# Interface edits in an antibody Fv against a Pseudomonas Trm112 family protein

The target is a Trm112 family protein from Pseudomonas: MKCLICEHEAKALESGGPGLALRCRECGSYQVDERLLARLRLSGEILDEQQARTRLHFRRAGHQGLPLLDAADADLLQPRPLIHDWIRDISSC

The starting Fv, numbered sequentially along each chain: VH: EVQLVESGGGLVQPGRSLRLSCTASGFDFSSSAMDWVRQAPGKGLEWVAEIQSKRFNYHTEYAESVKGRFTISRDDSKSIVYLQMNSLRTEDTALYYCTRDPWVVKNGEEVFDNPVWGKGTTVTVSS VL: DIQMTQSPSSVSASVGDRVTITCRASQSDDVYLNWYQQKPGKAPKLLIYKASTLQSGVPSRFSGSGSGTDFTLTISSLQPEDFASYFCQQDGTSTKTFGGGTKVEME

Predicted complex (target, then binder):
């Protein structure tokens, strides 16, 4: 499946909870809670790639588990960029 | 306790179809990703396909060598994973193993749960 | 896709020998590399995961090392039960890849 941050190929990790866990080669392994995941799926918004990676990087420091993005991280959400409409057309063809 | 039992192997002619089944018990099948791995006689292991759980909308991945010919599927109510093999070729001759993907998240940690392998079912494709 | 090149394809060795098997990945990023042992007529048995972590119940004479593209399985002192085939596997991506295998045989 695609990474929720950079849209490159990612491995889905099976978990017991309602959220999502992903292993991305570029962004590392991370979790997204159910509420943030629902917003991403319903709104068509995307996560700011650099800010999300930076936040995940700092959350990994001194922690053995997977960093979590949750509803409190909604400040990372942004509309899909419109200035690259020709890129969107190429990707969707 | 944990068991995977493959079935449905046999002798078939090239160009024909065959469906393998793998019956799972002793673990939470509906929350597990499941794989097929094959081994040709006297050869190494080759990963064939993976199917994810319902929460990932049963997303599938295939090895390039079988893409377009094989279809992995599952029935969670029966705890069975299937491999539909169409347009069979002699190079598809192998022992086919069913496995559970060992990577899971528990308590917010990525853990390597003990991999589970079946005993395999033999598929022979010859004229 | 990541290709795994495993060498040697076979080794003739005696009990007590040190045996070294290598795998090279075609790409250098965060390869989740596992090592399996397989005896004739049996399913593969996991020895090592994440390149160097020994699976529970596996003897300490087995060790794994490496990072990036180059990985090594070492058997420090070969035992009679270690004559088998060994496979590396990459499983860090959505597609998985095995090395071609190494058969360890009695001299």
């Amino acid at each position: 499946m695609k990474c929720l941050i950079c849209e490159h190929e990612a491995k889905a990790l099976e978990s017991g909870g309602p959220g999502l866990a992903l292993r991305c080669r570029e962004c590392g392994s991370y979790q997204v809670d159910e509420r943030l995941l629902a917003r991403l799926r319903l709104s068509g918004e995307i996560l700011d790639e650099q800010q999300a990676r930076t936040r995940l990087h700092f959350r990994r420091a001194g922690h053995q588990g997977l960093p979590l993005l949750d509803a409190a991280d909604a400040d990372l959400l942004q509309p899909r960029p419109l200035i690259h409409d020709w890129i969107r057309d190429i990707s969707s063809c | 306790e944990v068991q995977l039992v493959e079935s449905g192997g046999g002798l078939v002619q090239p160009g024909r179809s065959l469906r393998l089944s793998c019956t799972a018990s002793g673990f939470d099948f509906s929350s597990s990703a499941m794989d097929w791995v094959r081994q040709a006689p006297g050869k190494g292991l080759e990963w064939v396909a993976e199917i994810q759980s319902k929460r990932f909308n049963y997303h599938t991945e295939y090895a390039e060598s079988v893409k377009g010919r094989f279809t992995i599927s599952r029935d969670d109510s029966k705890s069975i994973v299937y491999l539909q093999m169409n347009s069979l070729r002699t190079e598809d001759t192998a022992l086919y193993y069913c496995t559970r993907d060992p990577w899971v998240v528990k308590n917010g940690e990525e853990v390597f749960d003990n991999p589970v392998w079946g005993k395999g079912t033999t598929v022979t494709v010859s004229s | 896709d990541i290709q795994m090149t495993q060498s040697p394809s076979s080794v003739s060795a005696s009990v007590g020998d040190r045996v070294t098997i290598t795998c090279r990945a075609s790409q250098s990023d965060d390869v989740y590399l596992n090592w399996y042992q397989q005896k004739p007529g049996k399913a593969p048995k996991l020895l090592i995961y994440k390149a160097s972590t020994l699976q529970s119940g596996v003897p300490s004479r087995f060790s794994g090392s490496g990072s990036g593209t180059d990985f090594t399985l070492t058997i420090s002192s070969l035992q009679p039960e270690d004559f088998a085939s060994y496979f590396c596997q990459q499983d860090g991506t959505s597609t998985k890849t095995f090395g071609g295998g190494t058969k360890v045989e009695m001299e």

All structures and effects on binding described here are computed predictions, not laboratory measurements.

## Variant 1: heavy-chain S53→R and E109→I

With heavy-chain S53→R and E109→I, predicted binding is worse than for the starting design. Heavy-chain S53, in CDR-H2, hydrogen bonds to target E14 through both backbone and side chain, while heavy-chain E109, in CDR-H3, only grazes target G65 and L66. The variant cannot be placed reliably on the target. Losing the serine hydroxyl may matter, but neither edit is tested alone. The starting design remains the current lead.

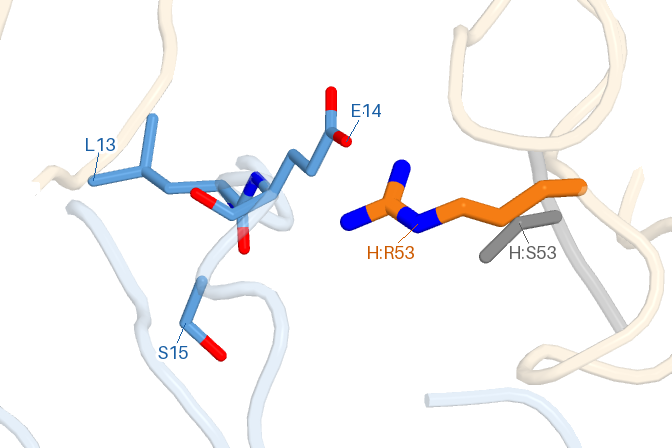
Heavy-chain S53→R beside target L13, E14 and S15, with the old side chain gray, the new one orange and target residues blue. In every panel, a dashed line is a polar contact in that particular model; the text counts only contacts that most of the models share.

## Variant 2: light-chain D29→Y

For light-chain D29→Y, the predicted effect on binding is neutral. The CDR-L1 aspartate forms a salt bridge with target R25 but also lies near the negative charge of target E26. Tyrosine still rests against target R25, giving up both the attraction and the repulsion, which may roughly cancel. The edit is not kept.

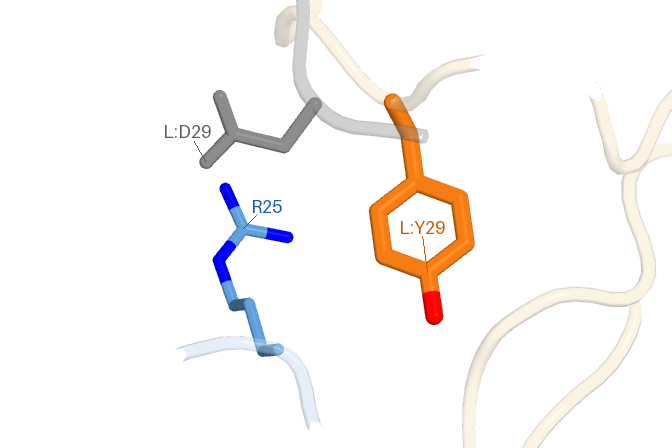
Light-chain D29→Y beside target R25, with the old binder laid onto the new pose.

## Variant 3: heavy-chain S53→R and W103→S, light-chain D29→R

Relative to the current lead, the variant with heavy-chain S53→R and W103→S and light-chain D29→R is expected to bind about the same. Heavy-chain R53 exchanges the serine's hydrogen bonds for a salt bridge with target E14, so arginine can fit here. In CDR-H3, serine loses most of the tryptophan's contact with target K11, and light-chain R29 brings a like charge toward target R25. A gain may be offsetting losses. None of the edits is carried forward.

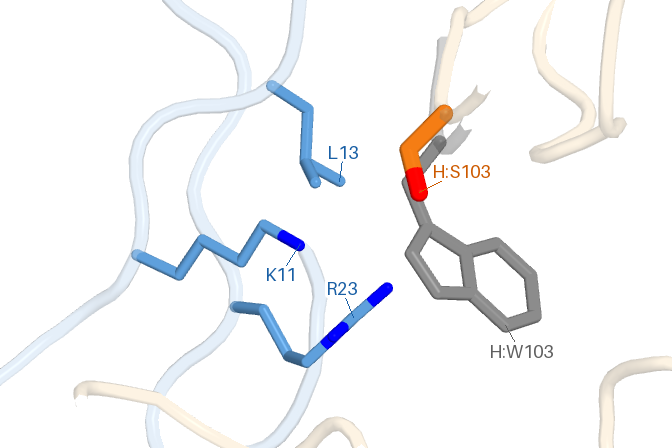
Heavy-chain W103→S with target K11, L13 and R23.

## Variant 4: heavy-chain E110→T, light-chain S94→W

Modeling heavy-chain E110→T with light-chain S94→W suggests far poorer binding. In the current lead, heavy-chain E110 of CDR-H3 lies against target L13 and forms a salt bridge with target R23, while light-chain S94 of CDR-L3 hydrogen bonds to target E9. Threonine has no charge to offer, and tryptophan may crowd the serine's site. No dependable complex emerges to show which matters, and both edits are dropped.

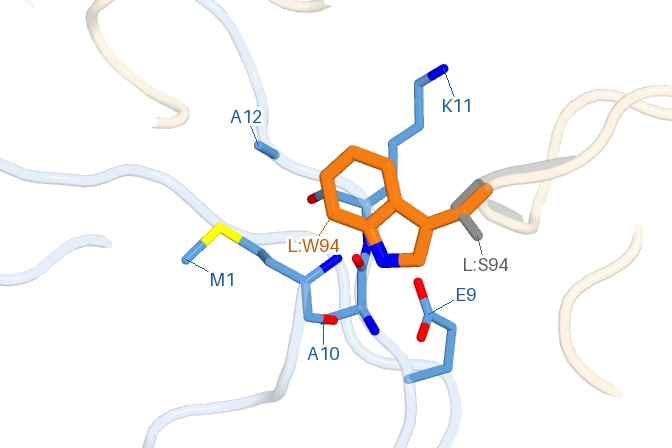
Light-chain S94→W near target E9, A10 and K11, with the variant laid onto the earlier design's pose.

## Variant 5: heavy-chain A33→E and Q52→K

When it comes to heavy-chain A33→E and Q52→K, predicted binding stays about where it was. Both original residues have only marginal contact with the target. The new glutamate in CDR-H1 meets target E14, and the lysine in CDR-H2 lies along target A12 and hydrogen bonds to its backbone. The added contact brings no clear benefit, perhaps because bringing two glutamates together has a cost. The current lead stands.

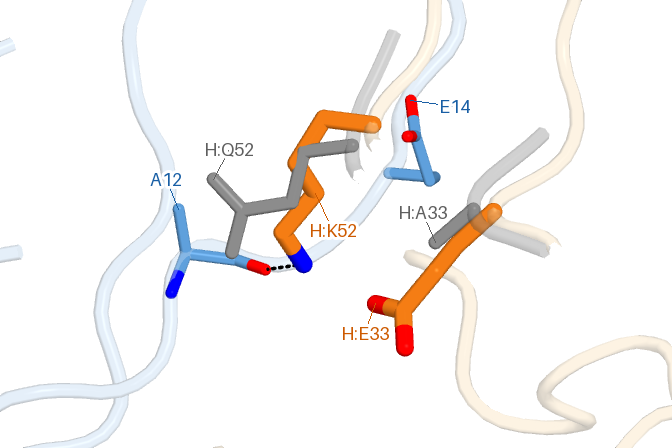
Heavy-chain Q52→K and A33→E with target A12 and E14.

## Variant 6: light-chain D91→E

The modeled complex suggests that light-chain D91→E leaves binding essentially unchanged. This CDR-L3 position keeps its charge but loses a backbone hydrogen bond to target R23. Elsewhere, heavy-chain Q52 gains a hydrogen bond to the backbone of target A12, and heavy-chain E110 shifts its packing from target L13 to L66. These adjustments may balance the loss, and the edit is not adopted.

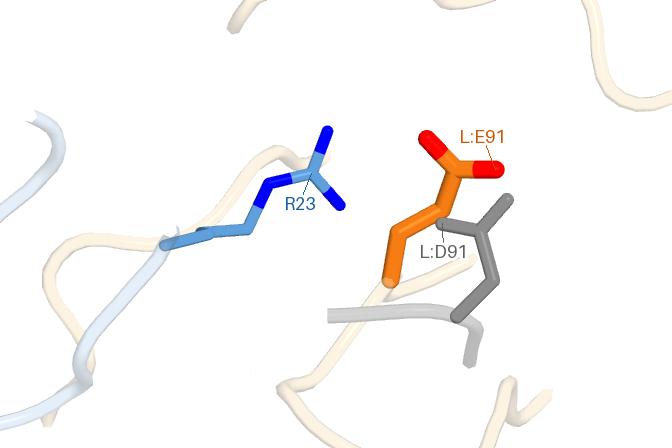
Light-chain D91→E beside target R23.

## Variant 7: heavy-chain A33→H, V105→I and E110→L

Against the current lead, heavy-chain A33→H, V105→I and E110→L give worse predicted binding. Heavy-chain V105, in CDR-H3, sits among target L13, S15 and A21 and pairs backbone to backbone with target E14. Isoleucine adds bulk there, as histidine does near target E14, while leucine cannot keep the salt bridge to target R23. The new arrangement is too uncertain to separate crowding from charge loss, and the edits are discarded.

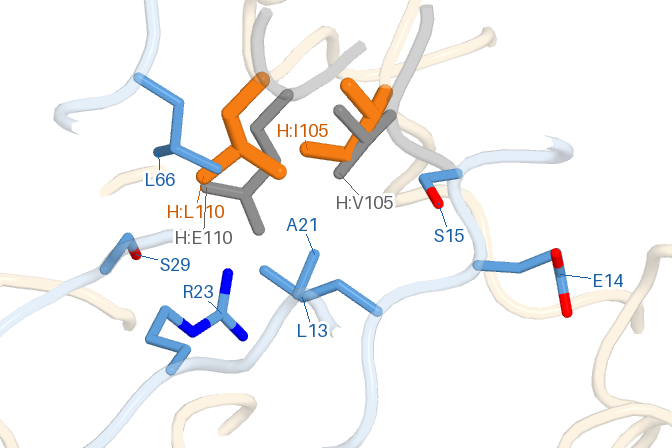
Heavy-chain V105→I and E110→L among target L13, E14, S15, A21 and R23.

## Variant 8: heavy-chain E110→Y

Evaluated alone, heavy-chain E110→Y is predicted to be strongly unfavorable for binding. The tyrosine's contacts cannot be assigned, but this variant isolates the position. Glutamate offers a flexible stem to target L13 and a negative tip to target R23. Tyrosine, threonine and leucine all lack that charge, so the missing salt bridge is a plausible common cause. The glutamate stays.

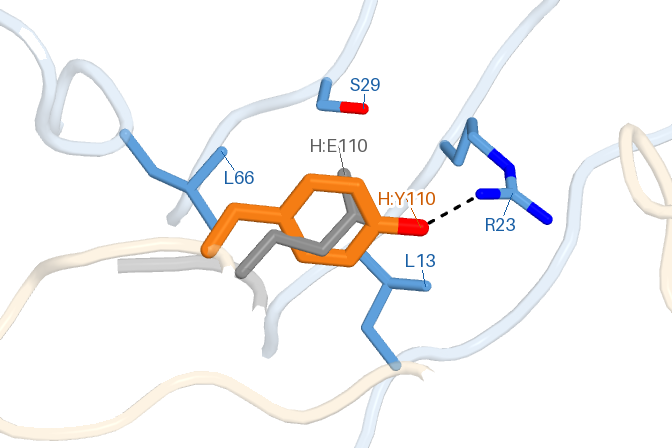
Heavy-chain E110→Y with target L13, R23, S29 and L66.

## Variant 9: light-chain Q27→W

Relative to the current lead, light-chain Q27→W is predicted to bind about equally well. The CDR-L1 glutamine hydrogen bonds to target R25, whereas tryptophan leans against it. Heavy-chain E110 also picks up contact with target L66. As in variant 2, target R25 seems to accept an aromatic neighbor in place of a polar one without preferring it. The edit is left behind.

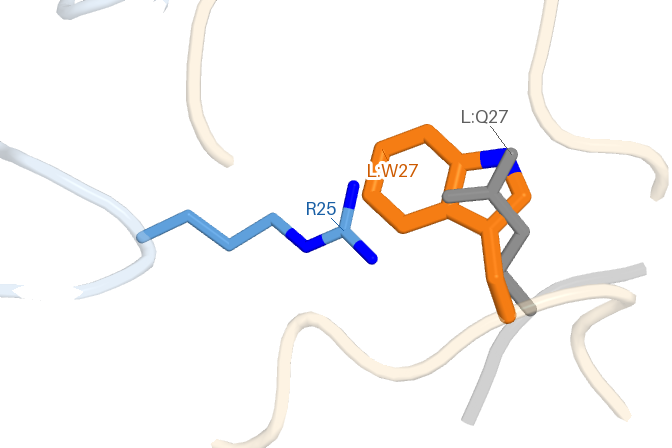
Light-chain Q27→W beside target R25.

## Variant 10: heavy-chain S53→R and R55→L, light-chain G92→T

Modeling heavy-chain S53→R and R55→L with light-chain G92→T suggests poorer binding. Heavy-chain R55, in CDR-H2, hydrogen bonds to the backbone of target S15, G17 and G19 and to the S15 side chain, which leucine's side chain cannot do. The serine hydroxyl facing target E14 also goes, and threonine adds bulk to CDR-L3 near target K11 and R23. Without a trustworthy model of the complex, the cause remains open. The current lead is retained.

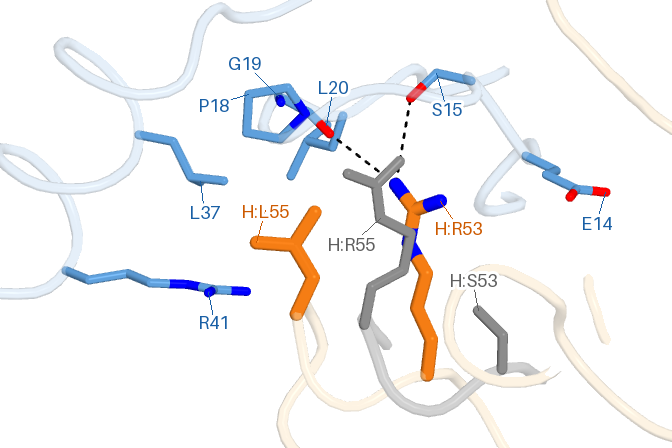
Heavy-chain R55→L and S53→R near target E14, S15, P18 and G19.

## Variant 11: heavy-chain F56→V and V104→N

With heavy-chain F56→V and V104→N, predicted binding gets far better. The CDR-H2 phenylalanine presses against target M1, A12, L13, E14 and L20, a surface that valine only skims. In CDR-H3, asparagine keeps the contact with target E14 but offers that charged residue a polar neighbor.

Nearby, heavy-chain H59 now meets target M1, and the heavy-chain framework residue E61 hydrogen bonds to that methionine's backbone. Heavy-chain E110 gains contact with target L66, while heavy-chain V105 loses target A21. Removing the ring may let the Fv settle more comfortably, although neither edit can be credited alone. Both enter the current lead.

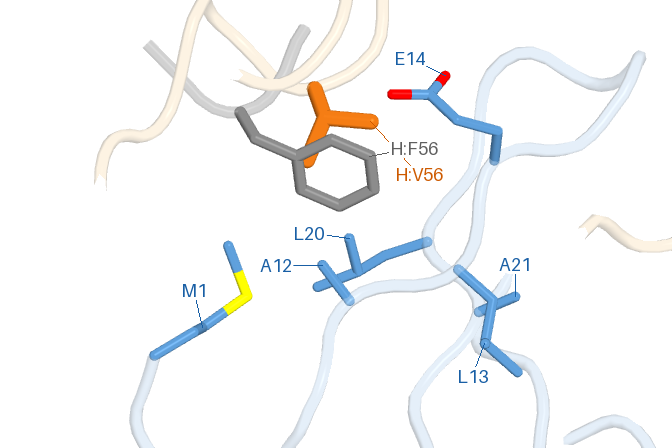
Heavy-chain F56→V with target M1, A12, L13, E14 and L20.

## Variant 12: heavy-chain R55→F

The modeled complex suggests that heavy-chain R55→F tightens binding. In the current lead, the arginine touches target S15 and hydrogen bonds to its backbone. Phenylalanine instead lies over target G16 and G17. Glycines leave the backbone exposed, and a flat ring may cover this loop well enough to outweigh the lost hydrogen bond. The edit is carried forward.

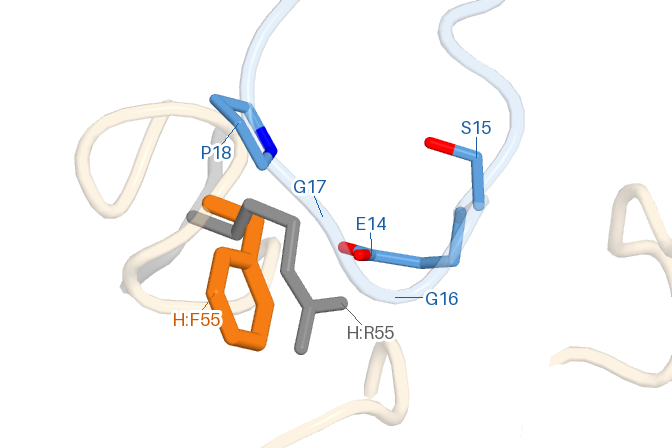
Heavy-chain R55→F along the target loop from E14 to P18.

## Variant 13: heavy-chain S53→Y

Against the current lead, heavy-chain S53→Y gives far worse predicted binding. Tyrosine rests on target E14 and hydrogen bonds to the backbone of target S15, but the serine's hydrogen bonds to target E14 are gone. Heavy-chain F55 trades target G16 for P18, and heavy-chain W103 gains a backbone hydrogen bond with target E14. These new contacts apparently cannot replace a compact polar partner for the carboxylate. The serine stays.

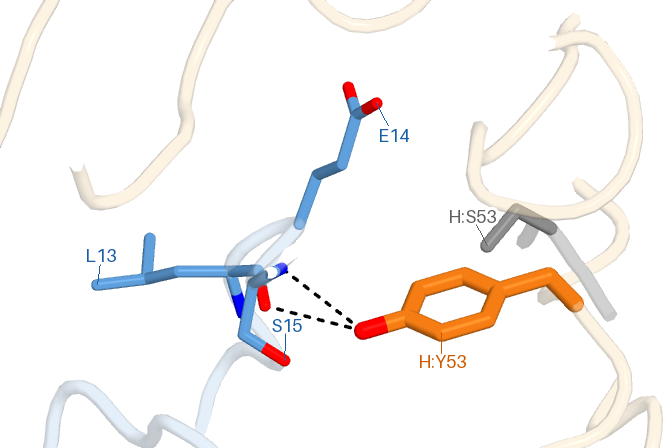
Heavy-chain S53→Y beside target L13, E14 and S15.

## Variant 14: heavy-chain Q52→N and F55→W, light-chain G92→P

For heavy-chain Q52→N and F55→W with light-chain G92→P, the predicted effect on binding is favorable. Asparagine hydrogen bonds to target E14, which the longer glutamine hardly engaged. Tryptophan extends the aromatic cover from target G16 and G17 to P18. Proline makes a backbone hydrogen bond to target R23 and may stiffen CDR-L3 where glycine left it flexible.

Elsewhere, heavy-chain E50 gains a salt bridge with target K11, and heavy-chain V56 closes on target M1. Against this, heavy-chain E61 nears the like charge of target E9, and heavy-chain E110 loses target L66. The individual contributions are unresolved, and all three edits join the current lead.

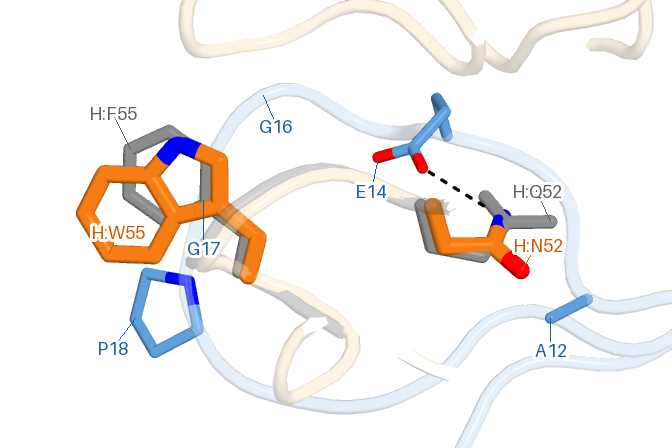
Heavy-chain F55→W and Q52→N with target A12, E14, G16, G17 and P18.

## Variant 15: heavy-chain S31→Y and E110→T, light-chain T93→I

Modeling heavy-chain S31→Y and E110→T with light-chain T93→I suggests much poorer binding. Heavy-chain S31, in CDR-H1, only brushes target E14 and G16, while light-chain T93, in CDR-L3, sits against target E9 and A10. The variant's placement is uncertain. Losing the salt bridge to target R23 again seems a likely cause, though the two larger side chains may contribute. No edit is kept.

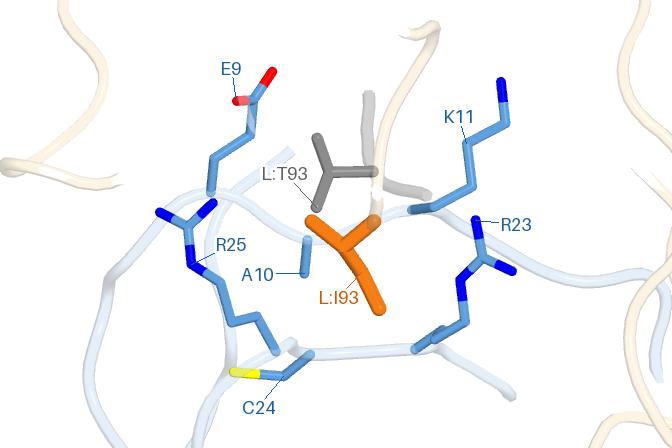
Light-chain T93→I near target E9, A10, K11 and R23.

## Variant 16: heavy-chain D101→E and E110→I

With heavy-chain D101→E and E110→I, predicted binding gets far worse. Both original CDR-H3 residues form salt bridges, the aspartate with target K11 and the glutamate with target R23. One edit lengthens an acid and the other removes one. No reliable binding geometry is found, but the removal fits the earlier results at heavy-chain position 110. The current lead is unchanged.

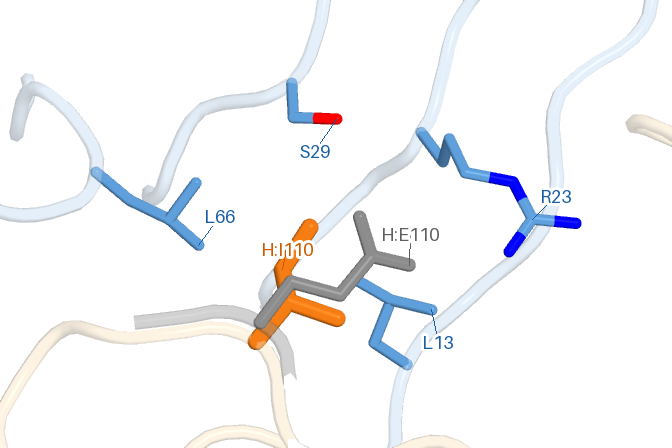
Heavy-chain E110→I with target L13, R23, S29 and L66.

## The resulting design and what the target favors

Variant 14 is the best overall and is predicted to bind far better than the start. It carries heavy-chain Q52→N, R55→W, F56→V and V104→N, with light-chain G92→P.

Its sequence: VH: EVQLVESGGGLVQPGRSLRLSCTASGFDFSSSAMDWVRQAPGKGLEWVAEINSKWVNYHTEYAESVKGRFTISRDDSKSIVYLQMNSLRTEDTALYYCTRDPWNVKNGEEVFDNPVWGKGTTVTVSS VL: DIQMTQSPSSVSASVGDRVTITCRASQSDDVYLNWYQQKPGKAPKLLIYKASTLQSGVPSRFSGSGSGTDFTLTISSLQPEDFASYFCQQDPTSTKTFGGGTKVEME

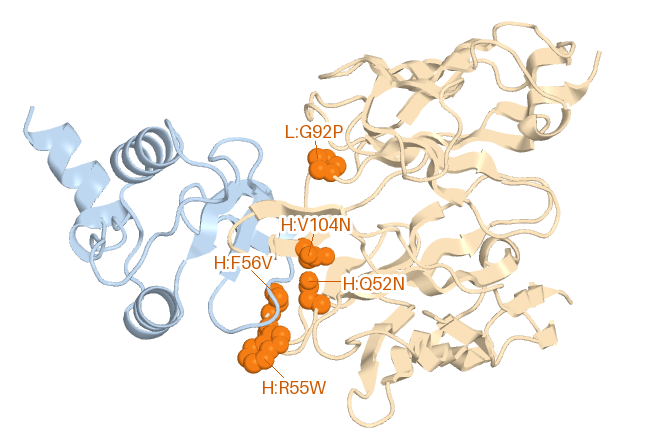
The whole final complex, with the target pale blue, the binder pale orange and side chains that differ from the start as orange spheres.

The predictions favor acidic partners for target R23 and K11. The clearest case is heavy-chain E110, facing target R23: every variant that replaces it fares worse. Heavy-chain E50 and D101 and light-chain D91 pair with target K11. Around target E14, the favored design has compact polar side chains at heavy-chain N52, S53 and N104, supported by the backbone of heavy-chain V105. The target's G16–P18 loop favors an aromatic ring at heavy-chain position 55. A small hydrophobic residue at heavy-chain 56 and proline at light-chain 92 also appear suitable, although each is tested only in combination.

Light-chain positions 27 and 29, beside target R25, tolerate aromatic residues without predicted gain. The changes to avoid are removing the acid at heavy-chain 110 and placing a bulky ring at heavy-chain 53, where new contacts do not make up for lost hydrogen bonds in the predictions.